# Fitting a minibinder to the helices of a DUF4351 protein

A tyrosine stands beside a pair of isoleucines on one helix of the target, a DUF4351 domain-containing protein from Dictyobacter. A 76-residue minibinder is modelled against this surface. The structures and effects described here are all computed, and no binding has been measured.

Target: MPDNNYDELRNTWIYQEIQQHIQTQLQQQDREKQYQALYIIVQARFPRLLALVEQKATTTHNARQLQTLVIHVASARTEKEARRQLLDAASPS

Starting binder: MKLKFKKKLSKKEKKELLKSLKKNIRENAEEYISSASSSSGKKKSGKKKPLTKKQKKAARKIVNKALKAIDDIIDD

In silico complex, binder last:
């Protein structure tokens, strides 16, 4: 059985570190390109979550946050994991 | 302003966008993971923490899994 503590540690700390490094290298990245990538990936892998992606697009997310979200949604094994990533991104605390 | 994108991107446009994304992810994440021992750990007071070996391994798994999933979409 997978360990929820292991997954949570991975989601909170590693998510932050990856996000910072991507932002440093991709500061000039087109925010719209990152959103389009997220939409395409969700449409292909978890189409039921498209409405959630569209709702999050109306919030102010920078390119860094979107690319990190893309990585976590693309690496998710299940719709439940992907939904959790999308919801966590909306709560920047 | 609301983010709007065209739902009818061509398959070629989708592939090029995703290929560009893959390249950016791979370069940025691999560079960070490979060099995190010295350049990331300068400020310890709640800003940045160096990755442990376990966290580096988990980060590689996440990135590789994401790259593979993106590849599958491109090839589809």
């Amino acid at each position: 059985m997978p360990d929820n503590n292991y997954d949570e540690l991975r989601n909170t700390w590693i998510y932050q570190e990856i996000q910072q490094h991507i932002q440093t290298q991709l500061q000039q990245q087109d925010r719209e390109k990152q959103y389009q990538a997220l939409y395409i990936i969700v449409q292909a892998r978890f189409p039921r979550l498209l409405a959630l992606v569209e709702q999050k697009a109306t919030t102010t997310h920078n390119a860094r946050q979107l690319q990190t979200l893309v990585i976590h949604v693309a690496s998710a094994r299940t719709e439940k994991e992907a939904r959790r990533q999308l919801l966590d991104a909306a709560s920047p605390s | 302003m609301k983010l709007k994108f065209k739902k009818k991107l061509s398959k070629k446009e989708k592939k090029e966008l995703l290929k560009s994304l893959k390249k950016n992810i791979r370069e940025n994440a691999e560079e960070y993971i490979s060099s995190a021992s010295s350049s990331s750990g300068k400020k310890k007071s709640g800003k940045k923490k160096p990755l442990t070996k376990k966290q580096k391994k988990a980060a590689r798994k996440i990135v590789n899994k994401a790259l593979k999933a993106i590849d599958d979409i491109i090839d589809d």

Each mutant is made from the best design so far, and its swaps, always in the binder, carry forward only if it takes that design's place.

## Leucine 3 to tyrosine, leucine 9 to valine, leucine 17 to glutamate, leucine 18 to tryptophan

In the binder's opening loop, Leu3 touches target Arg31 and Tyr35, and Leu9 grazes Ile40. On its first helix, Leu17 meets target Lys33, Gln36 and Ala37, and Leu18 covers Ile40 and Ile41. The predicted outcome is a large loss, with no reliable pose. Added charge and bulk may disrupt the nonpolar patch.

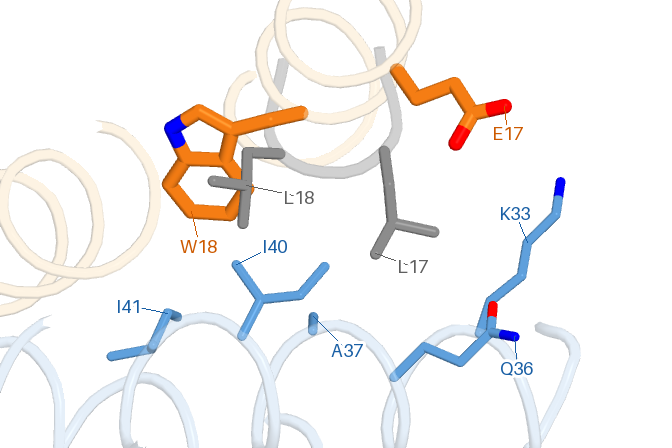
Leucine 17 to glutamate and leucine 18 to tryptophan near target Ala37, Ile40 and Ile41, with old side chains gray, new ones orange and target residues blue. These views use one predicted model apiece and draw its polar contacts as dashes; the text counts only contacts that most of the models share.

## Leucine 17 to phenylalanine, leucine 18 to glutamate, alanine 59 to glycine, isoleucine 73 to proline

Besides the same leucines, this changes the second helix, where Ala59 brushes target Ile14 and Ile18, and Ile73 contacts Ile41, Ala44 and Arg45. The swaps may render the binder far less potent, the model suggests, and no dependable complex emerges. Burying glutamate is costly, and glycine and proline both destabilize helices.

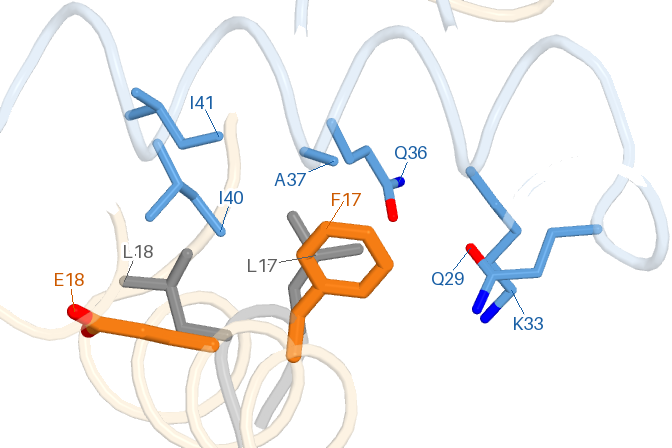
Leucine 17 to phenylalanine and leucine 18 to glutamate near target Ala37, Ile40 and Ile41.

## Leucine 17 to serine, asparagine 24 to glutamine

Leu17 lies against target Lys33, Gln36 and Ala37, while Asn24, further along the helix, skims Leu26, Gln29 and Gln67. The modelled association seems to improve, and both swaps are kept. Ser17 makes only light contact, but Gln24 hydrogen-bonds to target Asp30 and Gln34. Its longer reach may help, as may reduced crowding at 17.

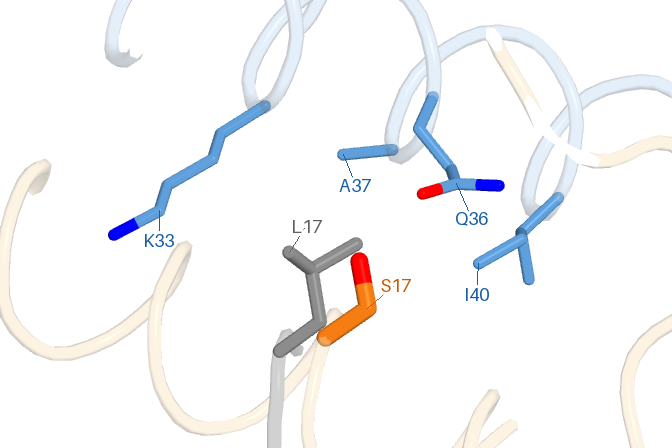
Leucine 17 to serine near target Lys33, Gln36, Ala37 and Ile40.

## Lysine 7 to leucine, asparagine 28 to arginine

Loop residue Lys7 grazes target Tyr39, and Asn28, on the first helix, hydrogen-bonds to Gln67. The predicted interaction is roughly preserved, so neither swap is adopted. Arg28 bonds to target Gln67, Thr68 and the Arg64 backbone, and Leu7 meets Gln36 and Tyr39. Repulsion from Arg64 and lost packing by binder Leu3 and Phe5 may offset these gains.

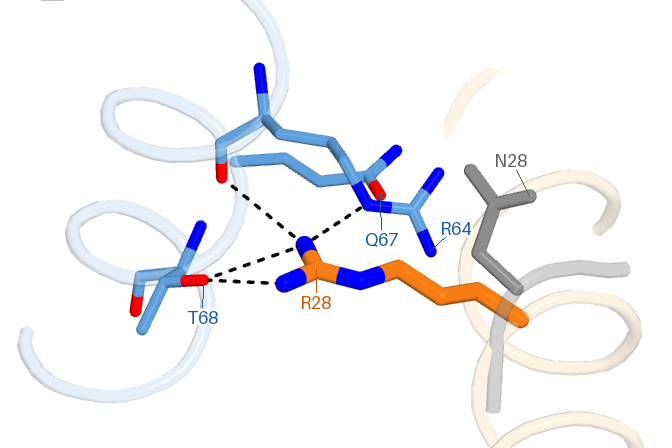
Asparagine 28 to arginine near target Arg64, Gln67 and Thr68.

## Phenylalanine 5 to asparagine, lysine 6 to leucine, serine 17 to glycine, leucine 18 to tryptophan

In the loop, Phe5 rests on target Tyr35 and Tyr39, and Lys6 brushes Gln36. Ser17 and Leu18 face target Ile40. The prediction suggests much poorer binding and leaves the pose uncertain. Losing the aromatic ring, loosening the helix or crowding the isoleucines could each contribute.

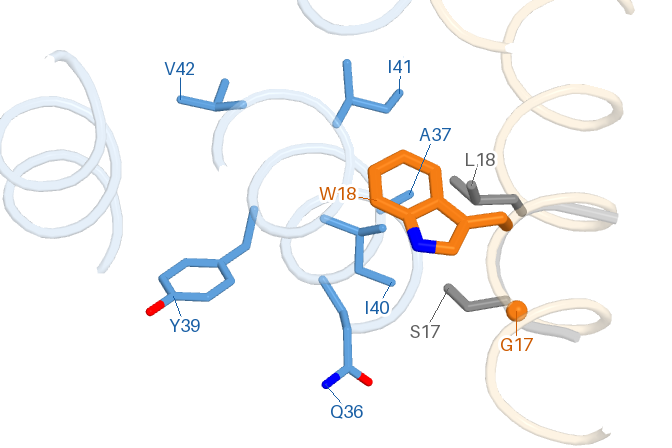
Leucine 18 to tryptophan and serine 17 to glycine near target Ala37, Ile40 and Ile41.

## Glutamine 24 to asparagine, asparagine 28 to serine

Gln24 hydrogen-bonds to target Asp30 and Gln34, and Asn28 to Gln67. Judged against the best design so far, this mutant's predicted hold is far looser. Both side chains seem too short to keep their bonds, and binder Glu31 loses its salt bridge to target Arg64.

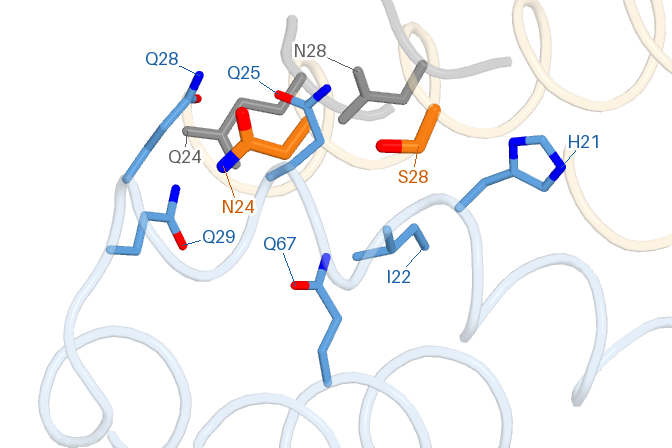
Glutamine 24 to asparagine and asparagine 28 to serine, with target Gln25, Gln29 and Gln67.

## Phenylalanine 5 to leucine, lysine 65 to phenylalanine

Phe5 contacts target Tyr35 and Tyr39, while Lys65, on the second helix, touches Ser75 near the like-charged Arg77. The computed outcome is a loss. Leu5 still reaches both tyrosines and Phe65 lies against target Ser75 and Arg77, but the binder shifts. Its Glu31 and Tyr32 lose contacts with target Arg64, Thr68 and Ile71, which may outweigh the new packing.

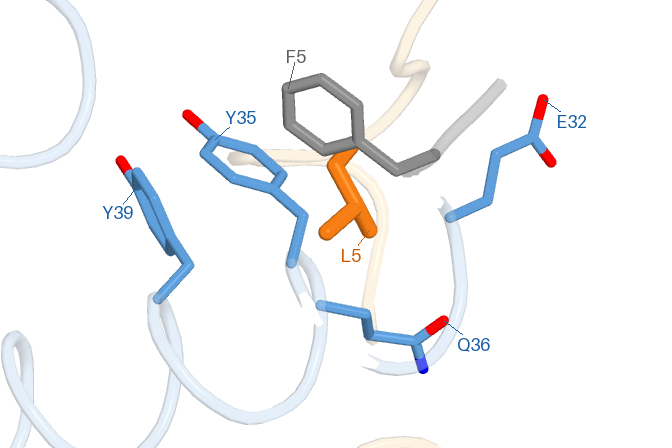
Phenylalanine 5 to leucine near target Tyr35, Gln36 and Tyr39.

## Phenylalanine 5 to glutamate, lysine 65 to aspartate

The same residues, facing the target's tyrosines and Ser75, now become acidic. This is predicted to make the binder far less potent. The pose moves, and Asp65 stays on target Ser75 while Glu5 finds no lasting partner. A carboxylate is probably a poor substitute for the ring.

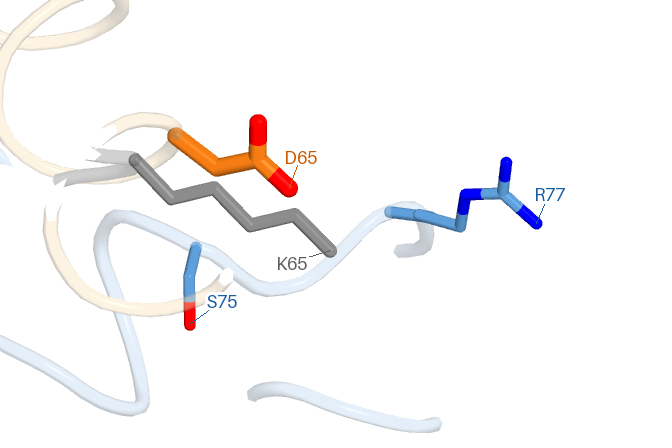
Lysine 65 to aspartate near target Ser75 and Arg77.

## Leucine 3 to phenylalanine, serine 17 to valine, serine 35 to glutamate, serine 37 to lysine

Leu3 touches target Glu32 and Tyr35, and Ser17 skims Gln36, Ala37 and Ile40. Ser35 and Ser37, late in the first helix, have no regular partners. The modelled association seems to improve, and all the swaps carry forward. Phe3 spreads over target Glu32, Lys33 and Gln36, and Val17 fills the space serine only skimmed. Fuller packing is the likely reason, since the new charges stay clear of the target.

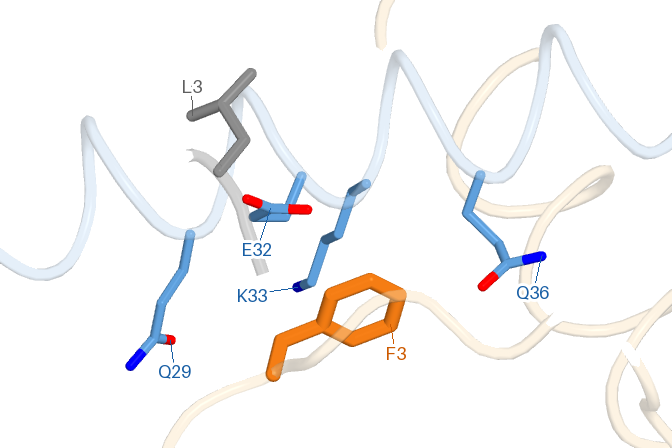
Leucine 3 to phenylalanine near target Glu32, Lys33 and Gln36.

## Lysine 6 to arginine, lysine 7 to histidine, leucine 18 to alanine, glutamine 24 to serine

The Lys6 backbone bonds to target Gln36, and Lys7 touches Tyr39 and pairs with Glu54. Leu18 covers target Ile40 and Ile41, and Gln24 here bonds to Gln34 and Gln67. The predicted interaction is greatly weakened, with no trustworthy pose. The shorter side chains probably give up both packing and polar links.

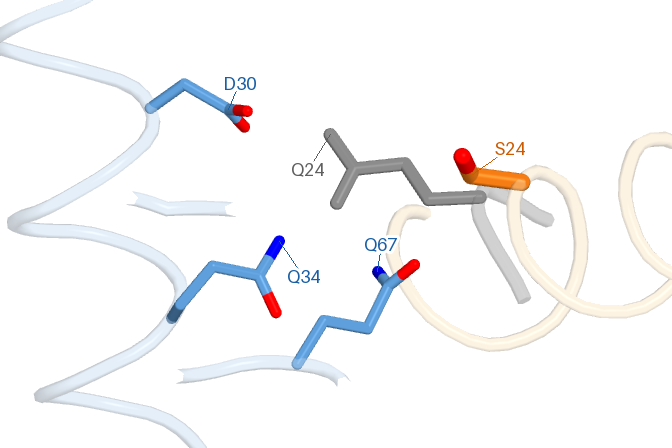
Glutamine 24 to serine near target Asp30, Gln34 and Gln67.

## Leucine 9 to tyrosine, isoleucine 73 to leucine

Leu9 meets target Gln36 and Ile40, and Ile73 meets Ile41, Ala44 and Arg45. The model suggests poorer binding. Leu73 keeps the same partners and Tyr9 adds target Tyr39, but binder Phe3 and Phe5 both leave Gln36. The larger residue may displace the loop.

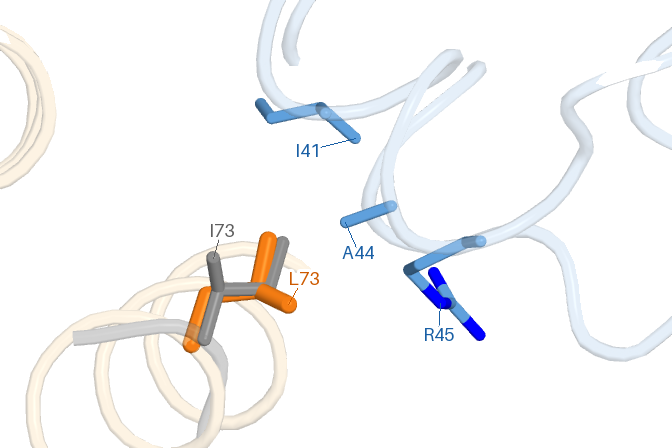
Isoleucine 73 to leucine near target Ile41, Ala44 and Arg45.

## Leucine 21 to valine, arginine 26 to lysine, serine 39 to alanine, lysine 65 to aspartate

On the first helix, Leu21 contacts target Ala37 and Val70, while Arg26 and Ser39 lack steady partners. Lys65 touches target Ser75. The predicted hold is firmer, and this becomes the best design so far. Val21 nestles against target Lys33, Gln34 and Ala37, and binder Ser20 gains a hydrogen bond to Lys33. The smaller valine may let the helix sit closer, although Asp65, still on Ser75, could also help.

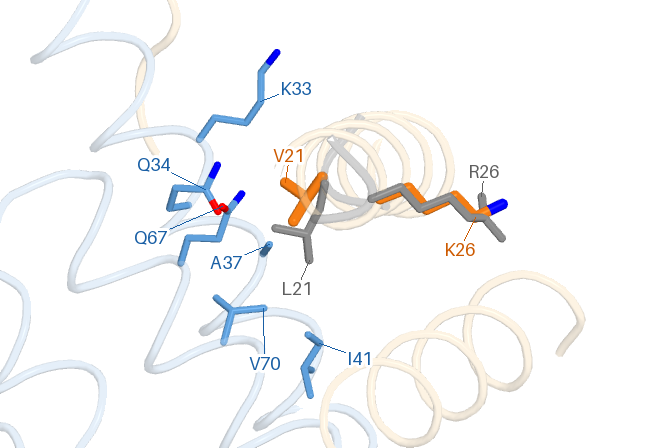
Leucine 21 to valine and arginine 26 to lysine, with target Lys33, Gln34, Ala37 and Val70.

## Leucine 18 to lysine, valine 63 to phenylalanine

Leu18 now covers target Ala37, Ile40 and Ile41, and Val63, on the second helix, grazes Ile71. The predicted outcome is a large loss. The binder shifts, with Phe63 reaching target Ile18 and Ile71 and Lys18 disengaged. The nonpolar patch probably cannot accommodate a charge.

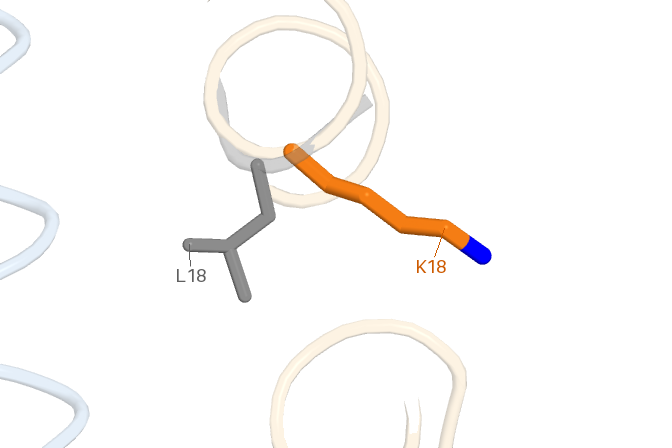
Leucine 18 to lysine, with no target residue close enough to draw.

## Phenylalanine 3 to leucine, phenylalanine 5 to methionine, valine 21 to isoleucine, glutamate 31 to leucine

The phenylalanines span target Glu32 to Tyr39, Val21 sits by Ala37, and Glu31, on the first helix, pairs with Arg64. In the model, the swaps leave the binder less potent. Met5 and Ile21 keep their partners, but the pose moves and Leu3 slides toward target Arg31. Lost salt bridges to target Arg64 and Glu54 may explain the decline.

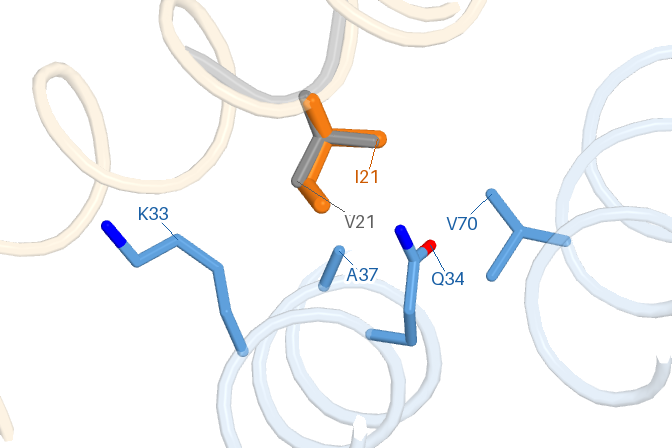
Valine 21 to isoleucine near target Lys33, Gln34, Ala37 and Val70.

## Asparagine 28 to proline, alanine 39 to leucine

Asn28 hydrogen-bonds to target Gln67, while Ala39 has no regular contact. The modelled association seems to deteriorate. Neither new residue engages the target, and proline, which removes the bond and may kink the helix, is the likelier cause.

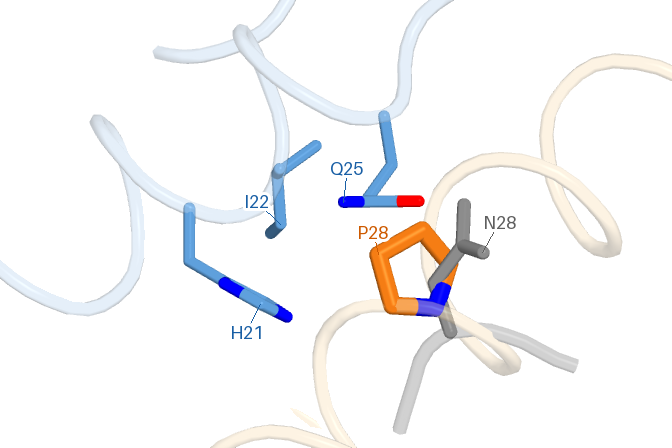
Asparagine 28 to proline, with target His21, Ile22 and Gln25.

## Lysine 7 to phenylalanine, glutamate 35 to glutamine, serine 38 to glutamate, isoleucine 70 to arginine

Lys7 contacts target Tyr39 and Glu54, Glu35 brushes Arg64, and Ser38 is unengaged. Ile70, on the second helix, rests on target Ile41. The predicted interaction is sharply weakened, and no convincing pose remains. Arginine against isoleucine is a plausible cause, as is removing the Lys7 salt bridge.

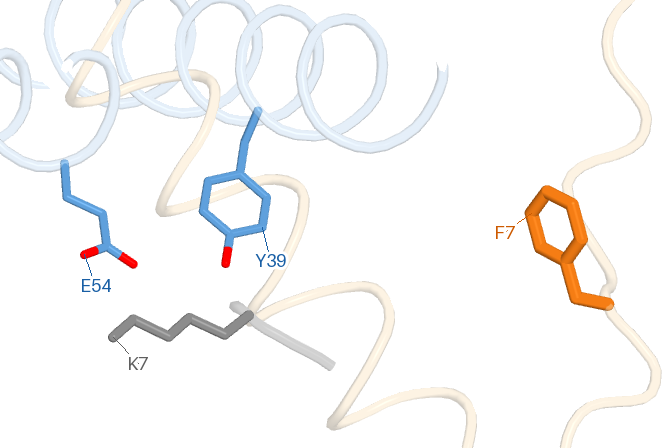
Lysine 7 to phenylalanine near target Tyr39 and Glu54.

## Phenylalanine 5 to methionine, glutamate 31 to isoleucine, tyrosine 32 to leucine, isoleucine 62 to phenylalanine

Phe5 lies on the target's tyrosines and Glu31 pairs with its Arg64. Neighbouring Tyr32 covers target Ile71 and hydrogen-bonds to His72, both of which Ile62 grazes from the second helix. The prediction suggests much poorer binding. Phe62 gains packing, but the binder shifts, Met5 disengages, and Ile31 and Leu32 move toward target Gln25 and His21. The lost polar links may have helped position the helix.

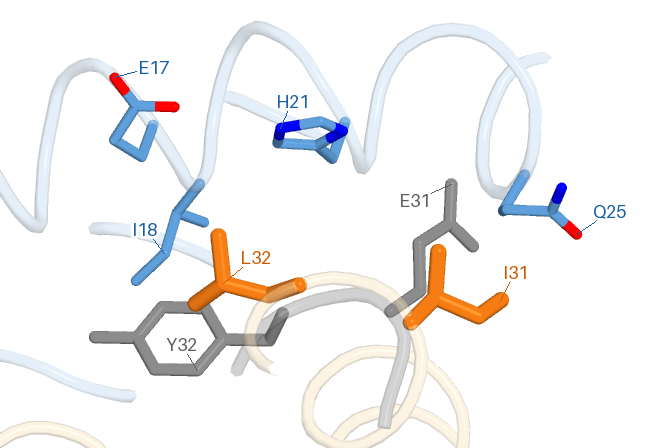
Tyrosine 32 to leucine and glutamate 31 to isoleucine, with target Glu17, His21 and Gln25.

## Phenylalanine 5 to glutamine, serine 20 to aspartate, isoleucine 25 to alanine, tyrosine 32 to asparagine

Phe5 and Tyr32 cover target Tyr39 and Ile71, respectively. On the first helix, Ser20 bonds to target Lys33, and Ile25 touches Gln67 and Ile71. The predicted hold is looser. Asp20 forms a salt bridge with Lys33, but the pose shifts and Gln5 and Asn32 lose contact. The new ion pair apparently cannot replace the lost packing.

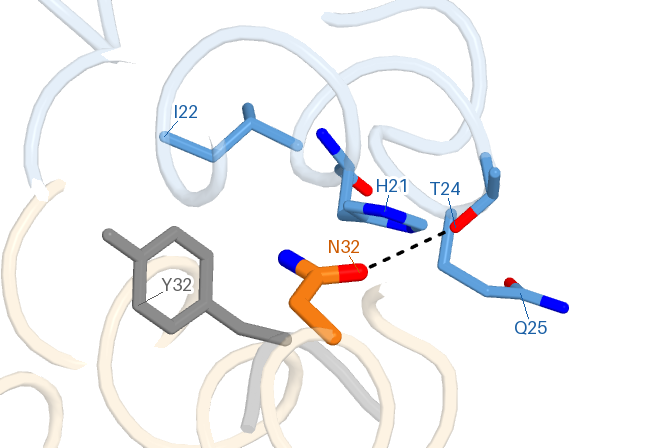
Tyrosine 32 to asparagine, with target His21, Ile22 and Gln25.

## What the target asks of a binder

The best design overall combines binder Phe3, Val17, Val21, Gln24, Lys26, Glu35, Lys37, Ala39 and Asp65. It has a confidently modelled interface and is predicted to bind far better than the start.

Final binder: MKFKFKKKLSKKEKKEVLKSVKKQIKENAEEYISEAKSASGKKKSGKKKPLTKKQKKAARKIVNDALKAIDDIIDD

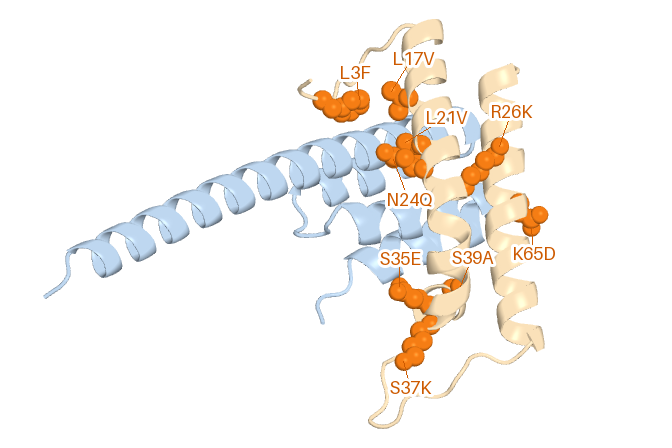
The final complex, with the target pale blue, the binder pale orange and side chains that differ from the start as orange spheres.

The predictions favor a nonpolar centre, with binder Leu18, Ile70 and Ile73 around target Ile41, and compact valines at 17 and 21 beside target Ala37. They favor aromatic rings at the flanks: binder Phe3 and Phe5 along the target helix carrying Gln36 and Tyr39, and binder Tyr32 against target Ile71 and His72. Polar side chains need enough reach, as in binder Gln24 to target Asp30 and Gln34, Asn28 to Gln67, Glu31 to Arg64 and Lys7 to Glu54.

Because the swaps come in groups, individual contributions remain inferences. Still, the predictions argue against charges facing the target's isoleucines, proline in the binder's helices, shortening its hydrogen-bonding side chains, and replacing its Leu18, Phe5 or Tyr32.